# Fitting a nanobody to ribosomal protein uS15

How does a binder cover a surface where oily side chains lie among charged ones? It must shield the hydrophobic groups from water while offering partners to the polar groups it buries. A largely helical site on the bacterial small ribosomal subunit protein uS15 poses this problem to a nanobody.

Target sequence: MVLSVNDRKEIMGKFQASAADTGSPAVQVALITERIKYLSGHLKANPKDFAGERGLTKLVGQRKRLLSYLKKKDFAKYTQVTKELNLRK

Starting nanobody: QVQLVESGGGLVQAGGSLRLSCAASGSTSSILEMGWYRQAPGKQRELVAVITKSGVKIYADSVEGRSTISSDNAKNTVYLQLSSLKPEDTAVYYCNAQAPDERNPLILNSYWGQGTQVTVSS

Co-folded model of the target and the binder:
Amino acid sequence: MVLSVNDRKEIMGKFQASAADTGSPAVQVALITERIKYLSGHLKANPKDFAGERGLTKLVGQRKRLLSYLKKKDFAKYTQVTKELNLRK
Amino acid sequence: QVQLVESGGGLVQAGGSLRLSCAASGSTSSILEMGWYRQAPGKQRELVAVITKSGVKIYADSVEGRSTISSDNAKNTVYLQLSSLKPEDTAVYYCNAQAPDERNPLILNSYWGQGTQVTVSS
Repeated sequence: MVLSVNDRKEIMGKFQASAADTGSPAVQVALITERIKYLSGHLKANPKDFAGERGLTKLVGQRKRLLSYLKKKDFAKYTQVTKELNLRK
Repeated sequence: QVQLVESGGGLVQAGGSLRLSCAASGSTSSILEMGWYRQAPGKQRELVAVITKSGVKIYADSVEGRSTISSDNAKNTVYLQLSSLKPEDTAVYYCNAQAPDERNPLILNSYWGQGTQVTVSS
């Protein structure tokens, strides 16, 4: 059976080859920052979502580790990313 | 559910330019980033460029200085301008979008278009 265009779009839509999985540290920091913003807004509206709070803490820790790596390995990119993402020291 | 449709691919001579477009439809307000990936025959799919919801732009080293990613939020469309094209840029270019799951905000769903062929002749 040959897959239709709609079947292929559905399969491609669920494919897990994302920037978060294979992207550079800078790309991963950028995505994590958007996720943190989204989840922070969600938690303001849903303060009893304790699993979400733990997830937010994990994302913040992951971003810190990636930023530390960037600072050591590519300071120019680190400076660019922190400036563009408006991250505080 | 997000659907992505790429356009703008084709045959171009080395040194030329091309503009790829990716139109998003469906639940687009939750998209956190959109980007372009490419896959040449026999090679792994690789990142080309990403633009986040906040407007941050990140490029792969292989296209830095030769590409510009941009967005038109009114049209839910992301563009990739490629210039100084080389034969090694020949690939299928795929649009990608990342959005949180409707039911579980800790899950990030990935959506892909069908791809558009770019062929750079020498």

All structures and outcomes here are predictions from models, and none has been checked by experiment. Residues are numbered sequentially along each chain, not by an antibody scheme. Every mutation is in the nanobody, and each mutant is made from and compared with the reference, the best design so far.

## 1. L32A

What happens when L32 in CDR1 is trimmed to alanine?

Predicted affinity is far lower. The leucine lies against target E34, R35 and Y38, whereas the mutant cannot be placed reliably on the target. A lone methyl group probably cannot cover the tyrosine ring and the hydrocarbon stems of the two charged residues.

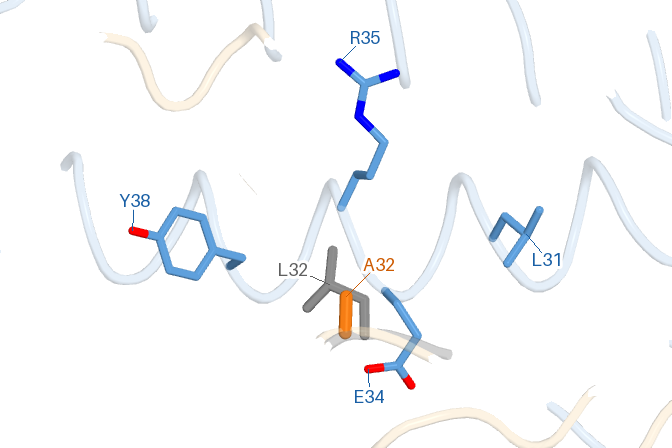
L32A is shown with the old side chain in gray, the new one in orange, and target L31, E34, R35 and Y38 in blue. Throughout, dashed lines are the polar contacts of just the one model drawn; the description keeps to bonds found in a majority of the models.

## 2. T52S

T52S keeps a hydroxyl in CDR2 and removes a methyl group. How does it fare?

The mutant scores far below the reference. T52 both touches and hydrogen-bonds to target E34, but with serine no dependable binding mode emerges. The methyl may supply packing and keep the hydroxyl aimed at the carboxylate.

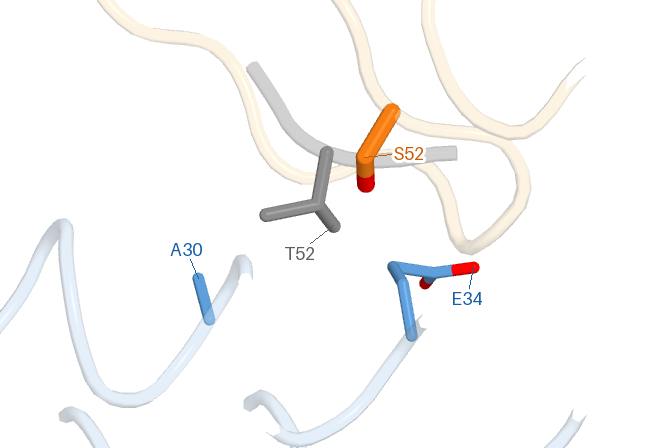
T52S is shown beside target A30 and E34.

## 3. L32N

What does asparagine, polar and close to leucine in size, do in place of L32?

It makes a much poorer predicted binder. The leucine's fit against target E34, R35 and Y38 gives way to an uncertain placement. Together with L32A, this suggests that the position needs nonpolar bulk.

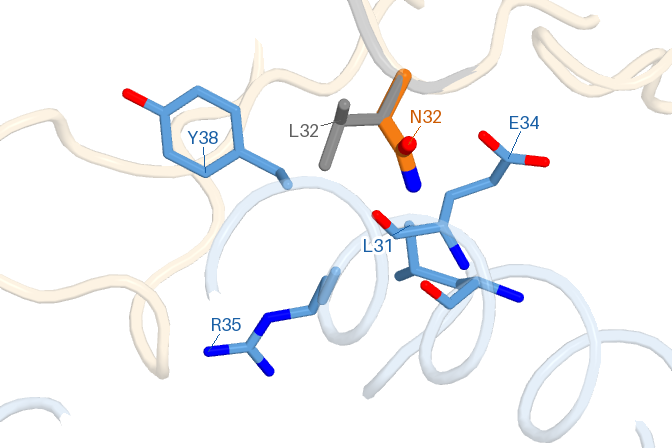
L32N is laid onto the reference pose, near target L31, E34, R35 and Y38.

## 4. V56N

V56N puts an amide in place of a hydrophobic CDR2 side chain. What follows?

The modelled interaction gets stronger, and this mutant becomes the reference. Valine touches only target L85, while asparagine keeps that contact, rests against target E84 and hydrogen-bonds to its backbone.

The nanobody also shifts: its L47 and V50 meet target V27, and its K57 backbone bonds to target E84. The gain may come from both the amide's bond and this new seating.

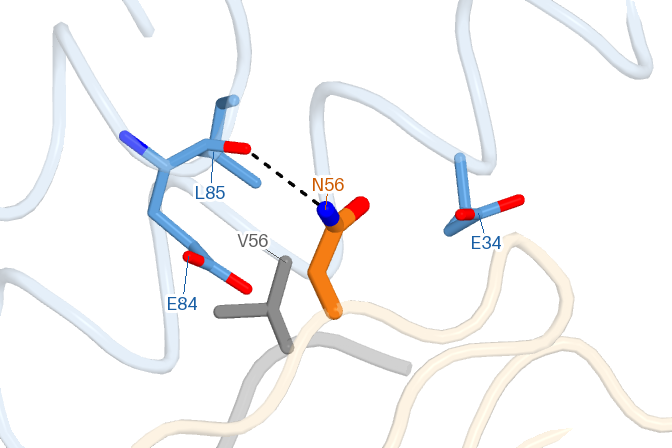
V56N is shown with target E34, E84 and L85.

## 5. L32K

How does a long, positively charged lysine serve in place of L32?

L32K is predicted to be strongly deleterious. Lysine could in principle pair with target E34, but leucine's other partners are target R35 and Y38, and the mutant finds no convincing placement. A charge beside that arginine is probably a poor substitute for branched hydrocarbon.

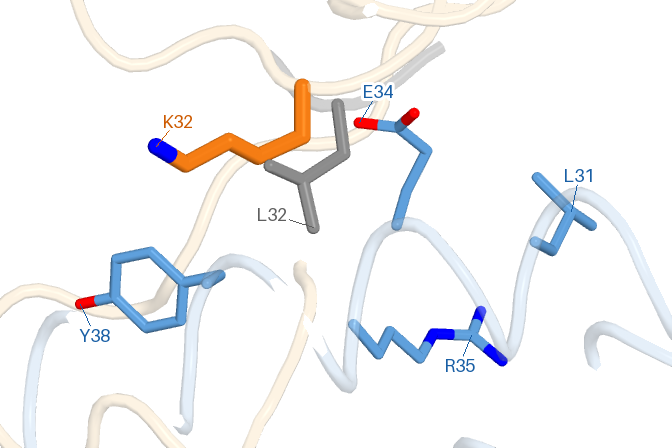
L32K is shown among target L31, E34, R35 and Y38.

## 6. E102R

What is the effect of reversing a CDR3 charge with E102R?

It is predicted to be neutral, and the reference stays. Neither side chain makes lasting contact with the target, which likely explains why the charge matters little.

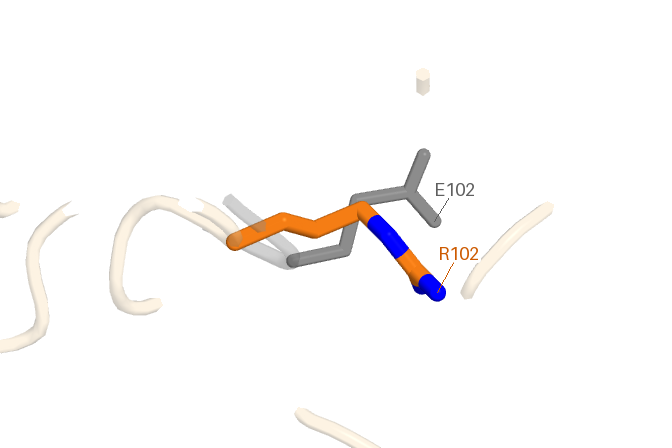
E102R is shown with no target residue near enough to draw.

## 7. S54K and N56Y

What happens when CDR2 gains two larger side chains, through S54K and N56Y?

The modelled interaction gets much weaker. In the reference, S54 hydrogen-bonds to target E34 through backbone and side chain, and N56 bonds to the backbone of target E84. The mutant has no reliable pose. Lost bonds or crowding could be responsible, but the two mutations' effects cannot be separated.

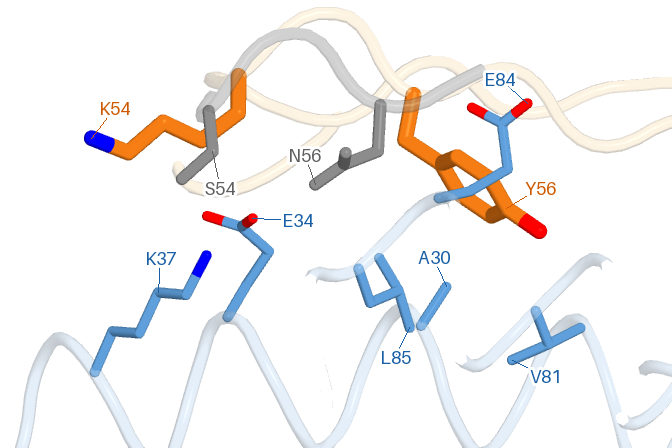
S54K and N56Y are shown with target A30, E34, K37, V81, E84 and L85.

## 8. K53R and Q98I

How does K53R in CDR2 combine with Q98I in CDR3?

The pair scores far below the reference. Beforehand, K53 only grazes target E34 and Q98 lies against target L31. Afterwards the complex is too uncertain to read, so the contacts do not reveal which change does the damage.

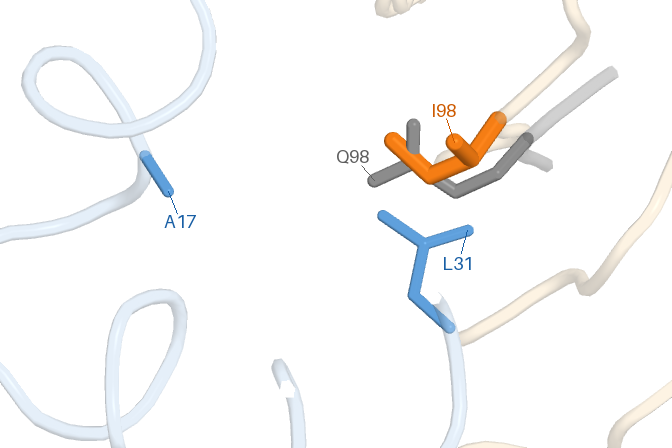
Q98I is shown near target A17 and L31.

## 9. S54D and N104V

What comes of pairing S54D in CDR2 with N104V in CDR3?

Predicted affinity is much lower, and no trustworthy pose remains. N104 has no stable target partner, while S54 bonds to target E34. Aspartate would replace a hydroxyl donor with a negative charge next to that glutamate. Repulsion is plausible, though the valine may also contribute.

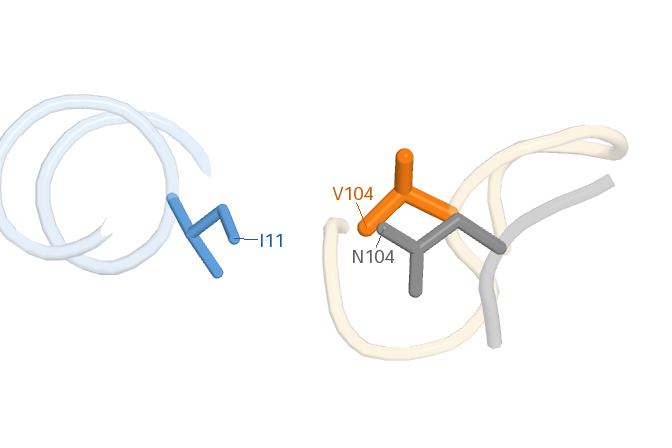
N104V is laid onto the reference pose, near target I11.

## 10. P100V

How does the design respond when P100 in CDR3 becomes valine?

It is a better predicted binder, and P100V joins V56N in the reference. Both proline and valine sit against target Y38, so the contacts alone do not explain the gain. Valine may fit the ring more closely or relax the loop's backbone.

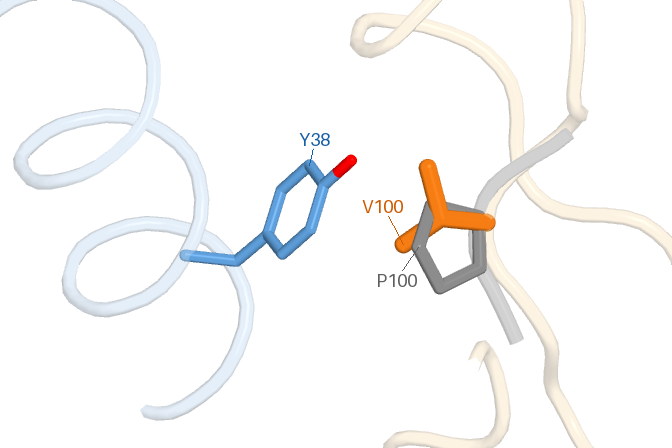
P100V is shown beside target Y38.

## 11. V50L

V50L adds one carbon to a CDR2 side chain. What does that do?

The mutation is predicted to be strongly deleterious. Leucine still touches target V27, but nanobody T52 loses its contact with target A30, and nanobody I58 loses target V27. The longer side chain seems to prop its neighbours away from the surface.

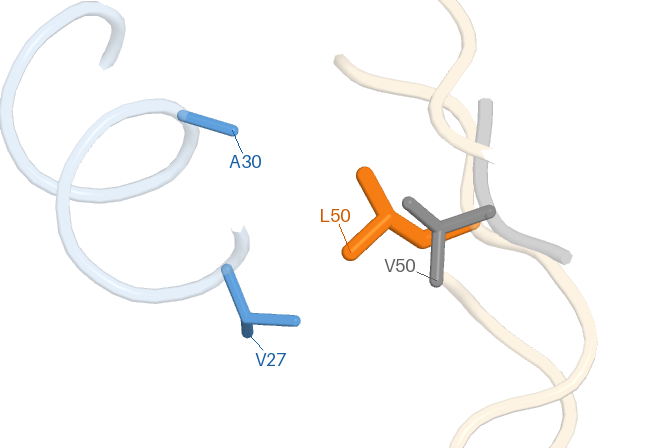
V50L is shown with target V27 and A30.

## 12. L106F

What happens when L106F brings an aromatic ring into CDR3?

The modelled interaction gets far weaker. Leucine covers target L39, G52 and G55, with a backbone hydrogen bond to target R35. Phenylalanine keeps most of this but trades target G55 for F15. The pose moves, so that the nanobody's Y59 backbone gains a bond to target K77 while its E64 loses one to target Q80. The ring may be too bulky to lie against the helix without disturbing the wider fit.

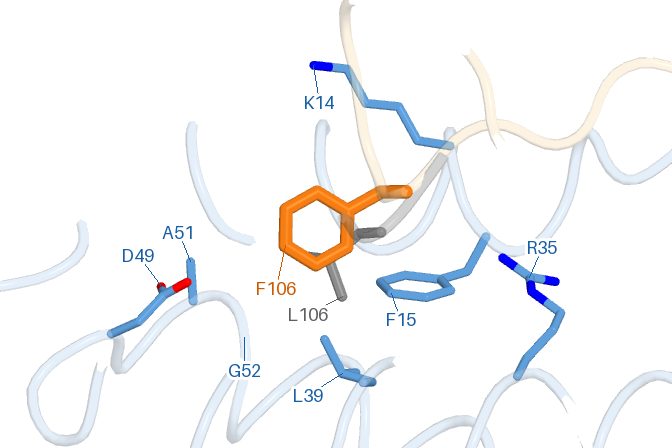
L106F is shown among target K14, F15, R35, L39, D49, A51 and G52.

## 13. Q98I

How does Q98I in CDR3 behave without K53R?

It scores below the reference. Isoleucine touches target L31 as glutamine does, but the nanobody shifts, perhaps to accommodate branching near the backbone. The loss is smaller than for mutant 8, although the reference has changed too, so the difference cannot simply be assigned to K53R.

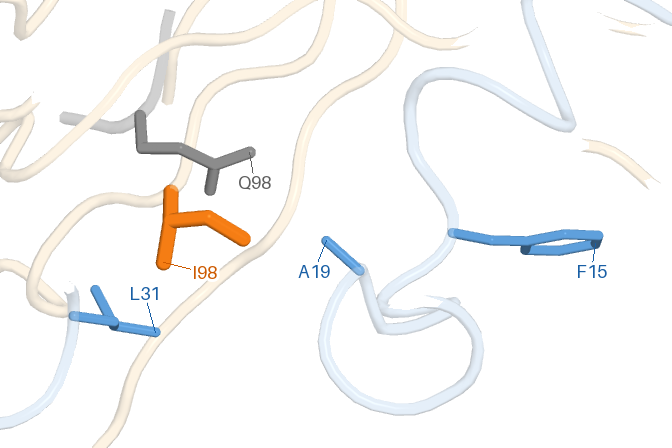
Q98I is shown with target F15, A19 and L31.

## 14. P105L

What follows when P105 in CDR3 becomes leucine?

Predicted affinity is essentially unchanged, and proline stays. Proline meets target L39 and H42, while leucine meets target Y38 and H42. One nonpolar contact apparently makes up for the other.

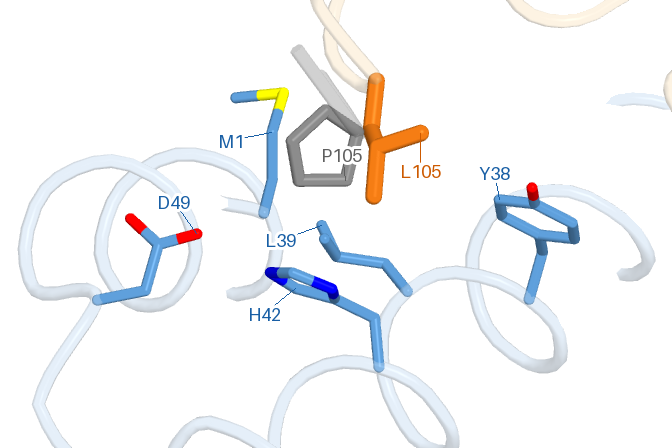
P105L is shown with target M1, Y38, L39, H42 and D49.

## 15. P105I and L106Q

How do the adjacent CDR3 mutations P105I and L106Q fare together?

They score about level with the reference and are not kept. Isoleucine adds target Y38 to proline's contacts with target L39 and H42. Glutamine retains the backbone bond to target R35 but gives up leucine's packing against target L39, G52 and G55. A gain may offset a loss, or both may be small.

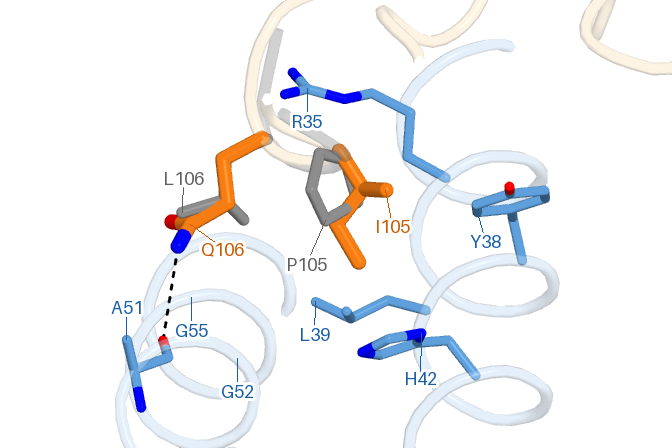
P105I and L106Q are shown with target R35, Y38, L39, H42, A51, G52 and G55.

## 16. S30V and E33I

S30V and E33I make CDR1 more hydrophobic. What is the result?

Predicted affinity is higher, and both mutations enter the reference. S30 has no persistent contact, whereas valine brushes target Y38. Isoleucine lies against target L31 as the glutamate does, and the nanobody's Y59 backbone gains a bond to target K77. Hydrocarbon probably suits that leucine better than a carboxylate, but neither mutation is tested alone.

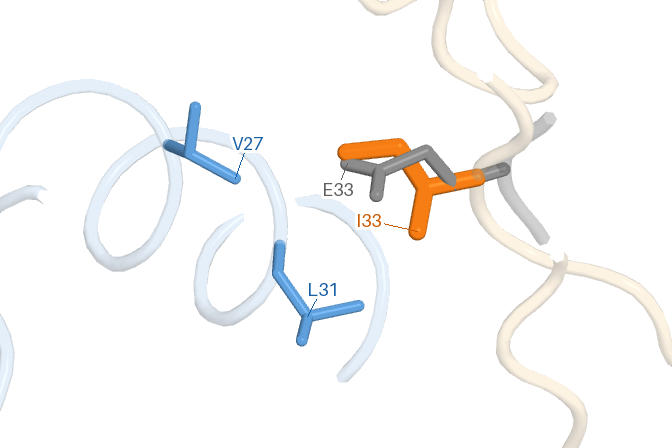
E33I is shown beside target V27 and L31.

## 17. N96R

What does a long, charged arginine do in place of N96, at the base of CDR3?

N96R is predicted to be neutral and is not carried forward. Either side chain only skims target T22, so the added charge seems to find no useful partner.

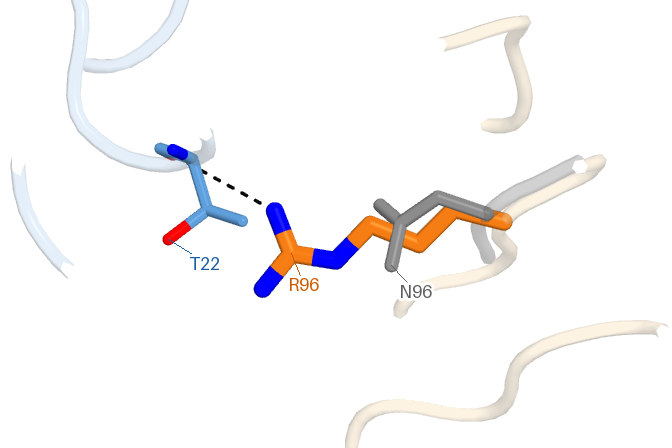
N96R is shown near target T22.

## 18. I107G

What happens when I107G removes a CDR3 side chain altogether?

The modelled interaction is about as strong as before, and the reference stands. Isoleucine's glancing contact with target R35 disappears. Nanobody V30 settles against target Y38, nanobody L32 trades that tyrosine for target L31, and nanobody P105 loses target L39. These rearrangements appear to balance out.

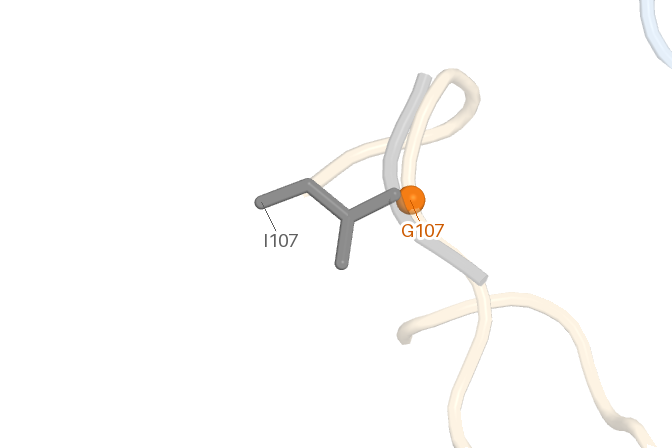
I107G is shown with no target residue within drawing range.

## The resulting design

The best design is mutant 16, which carries S30V, E33I, V56N and P100V. It scores far above the starting nanobody, and its interface is predicted with confidence.

Final sequence: QVQLVESGGGLVQAGGSLRLSCAASGSTSVILIMGWYRQAPGKQRELVAVITKSGNKIYADSVEGRSTISSDNAKNTVYLQLSSLKPEDTAVYYCNAQAVDERNPLILNSYWGQGTQVTVSS

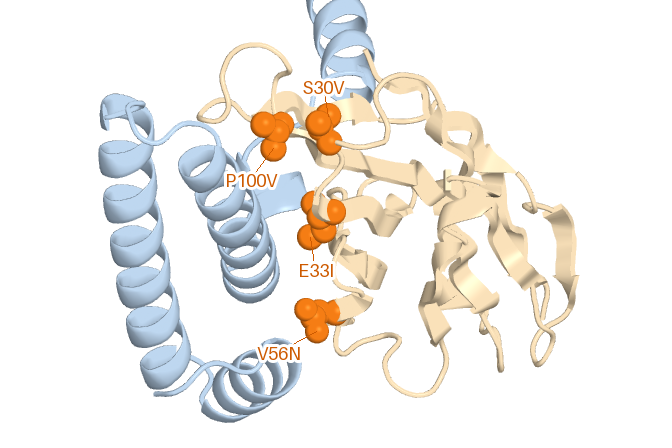
The whole final complex is shown with the target in pale blue, the nanobody in pale orange and the side chains that differ from the start as orange spheres.

## What this target wants from a binder

The predictions favor fitted hydrophobic side chains over target V27, L31 and Y38. In the nanobody, that means leucine at 32, valine at 50 and 100, and V30 with I33 as a pair. They also favor compact polar residues in CDR2: T52 and S54 for hydrogen bonds to target E34, and N56 for the backbone of target E84.

Nanobody positions 105 and 106 cover the area around target L39 and tolerate some change, with the backbone bond from 106 to target R35 present in every variant there. The mutations tried at nanobody positions 96, 102 and 107 make little predicted difference.

The predictions disfavor a small, polar or charged residue at nanobody position 32, serine at 52, leucine at 50, isoleucine at 98 and phenylalanine at 106. A charge at 54 is also suspect, though it appears only in double mutants. Added hydrophobic bulk seems to help only where its shape preserves the surrounding packing and hydrogen bonds.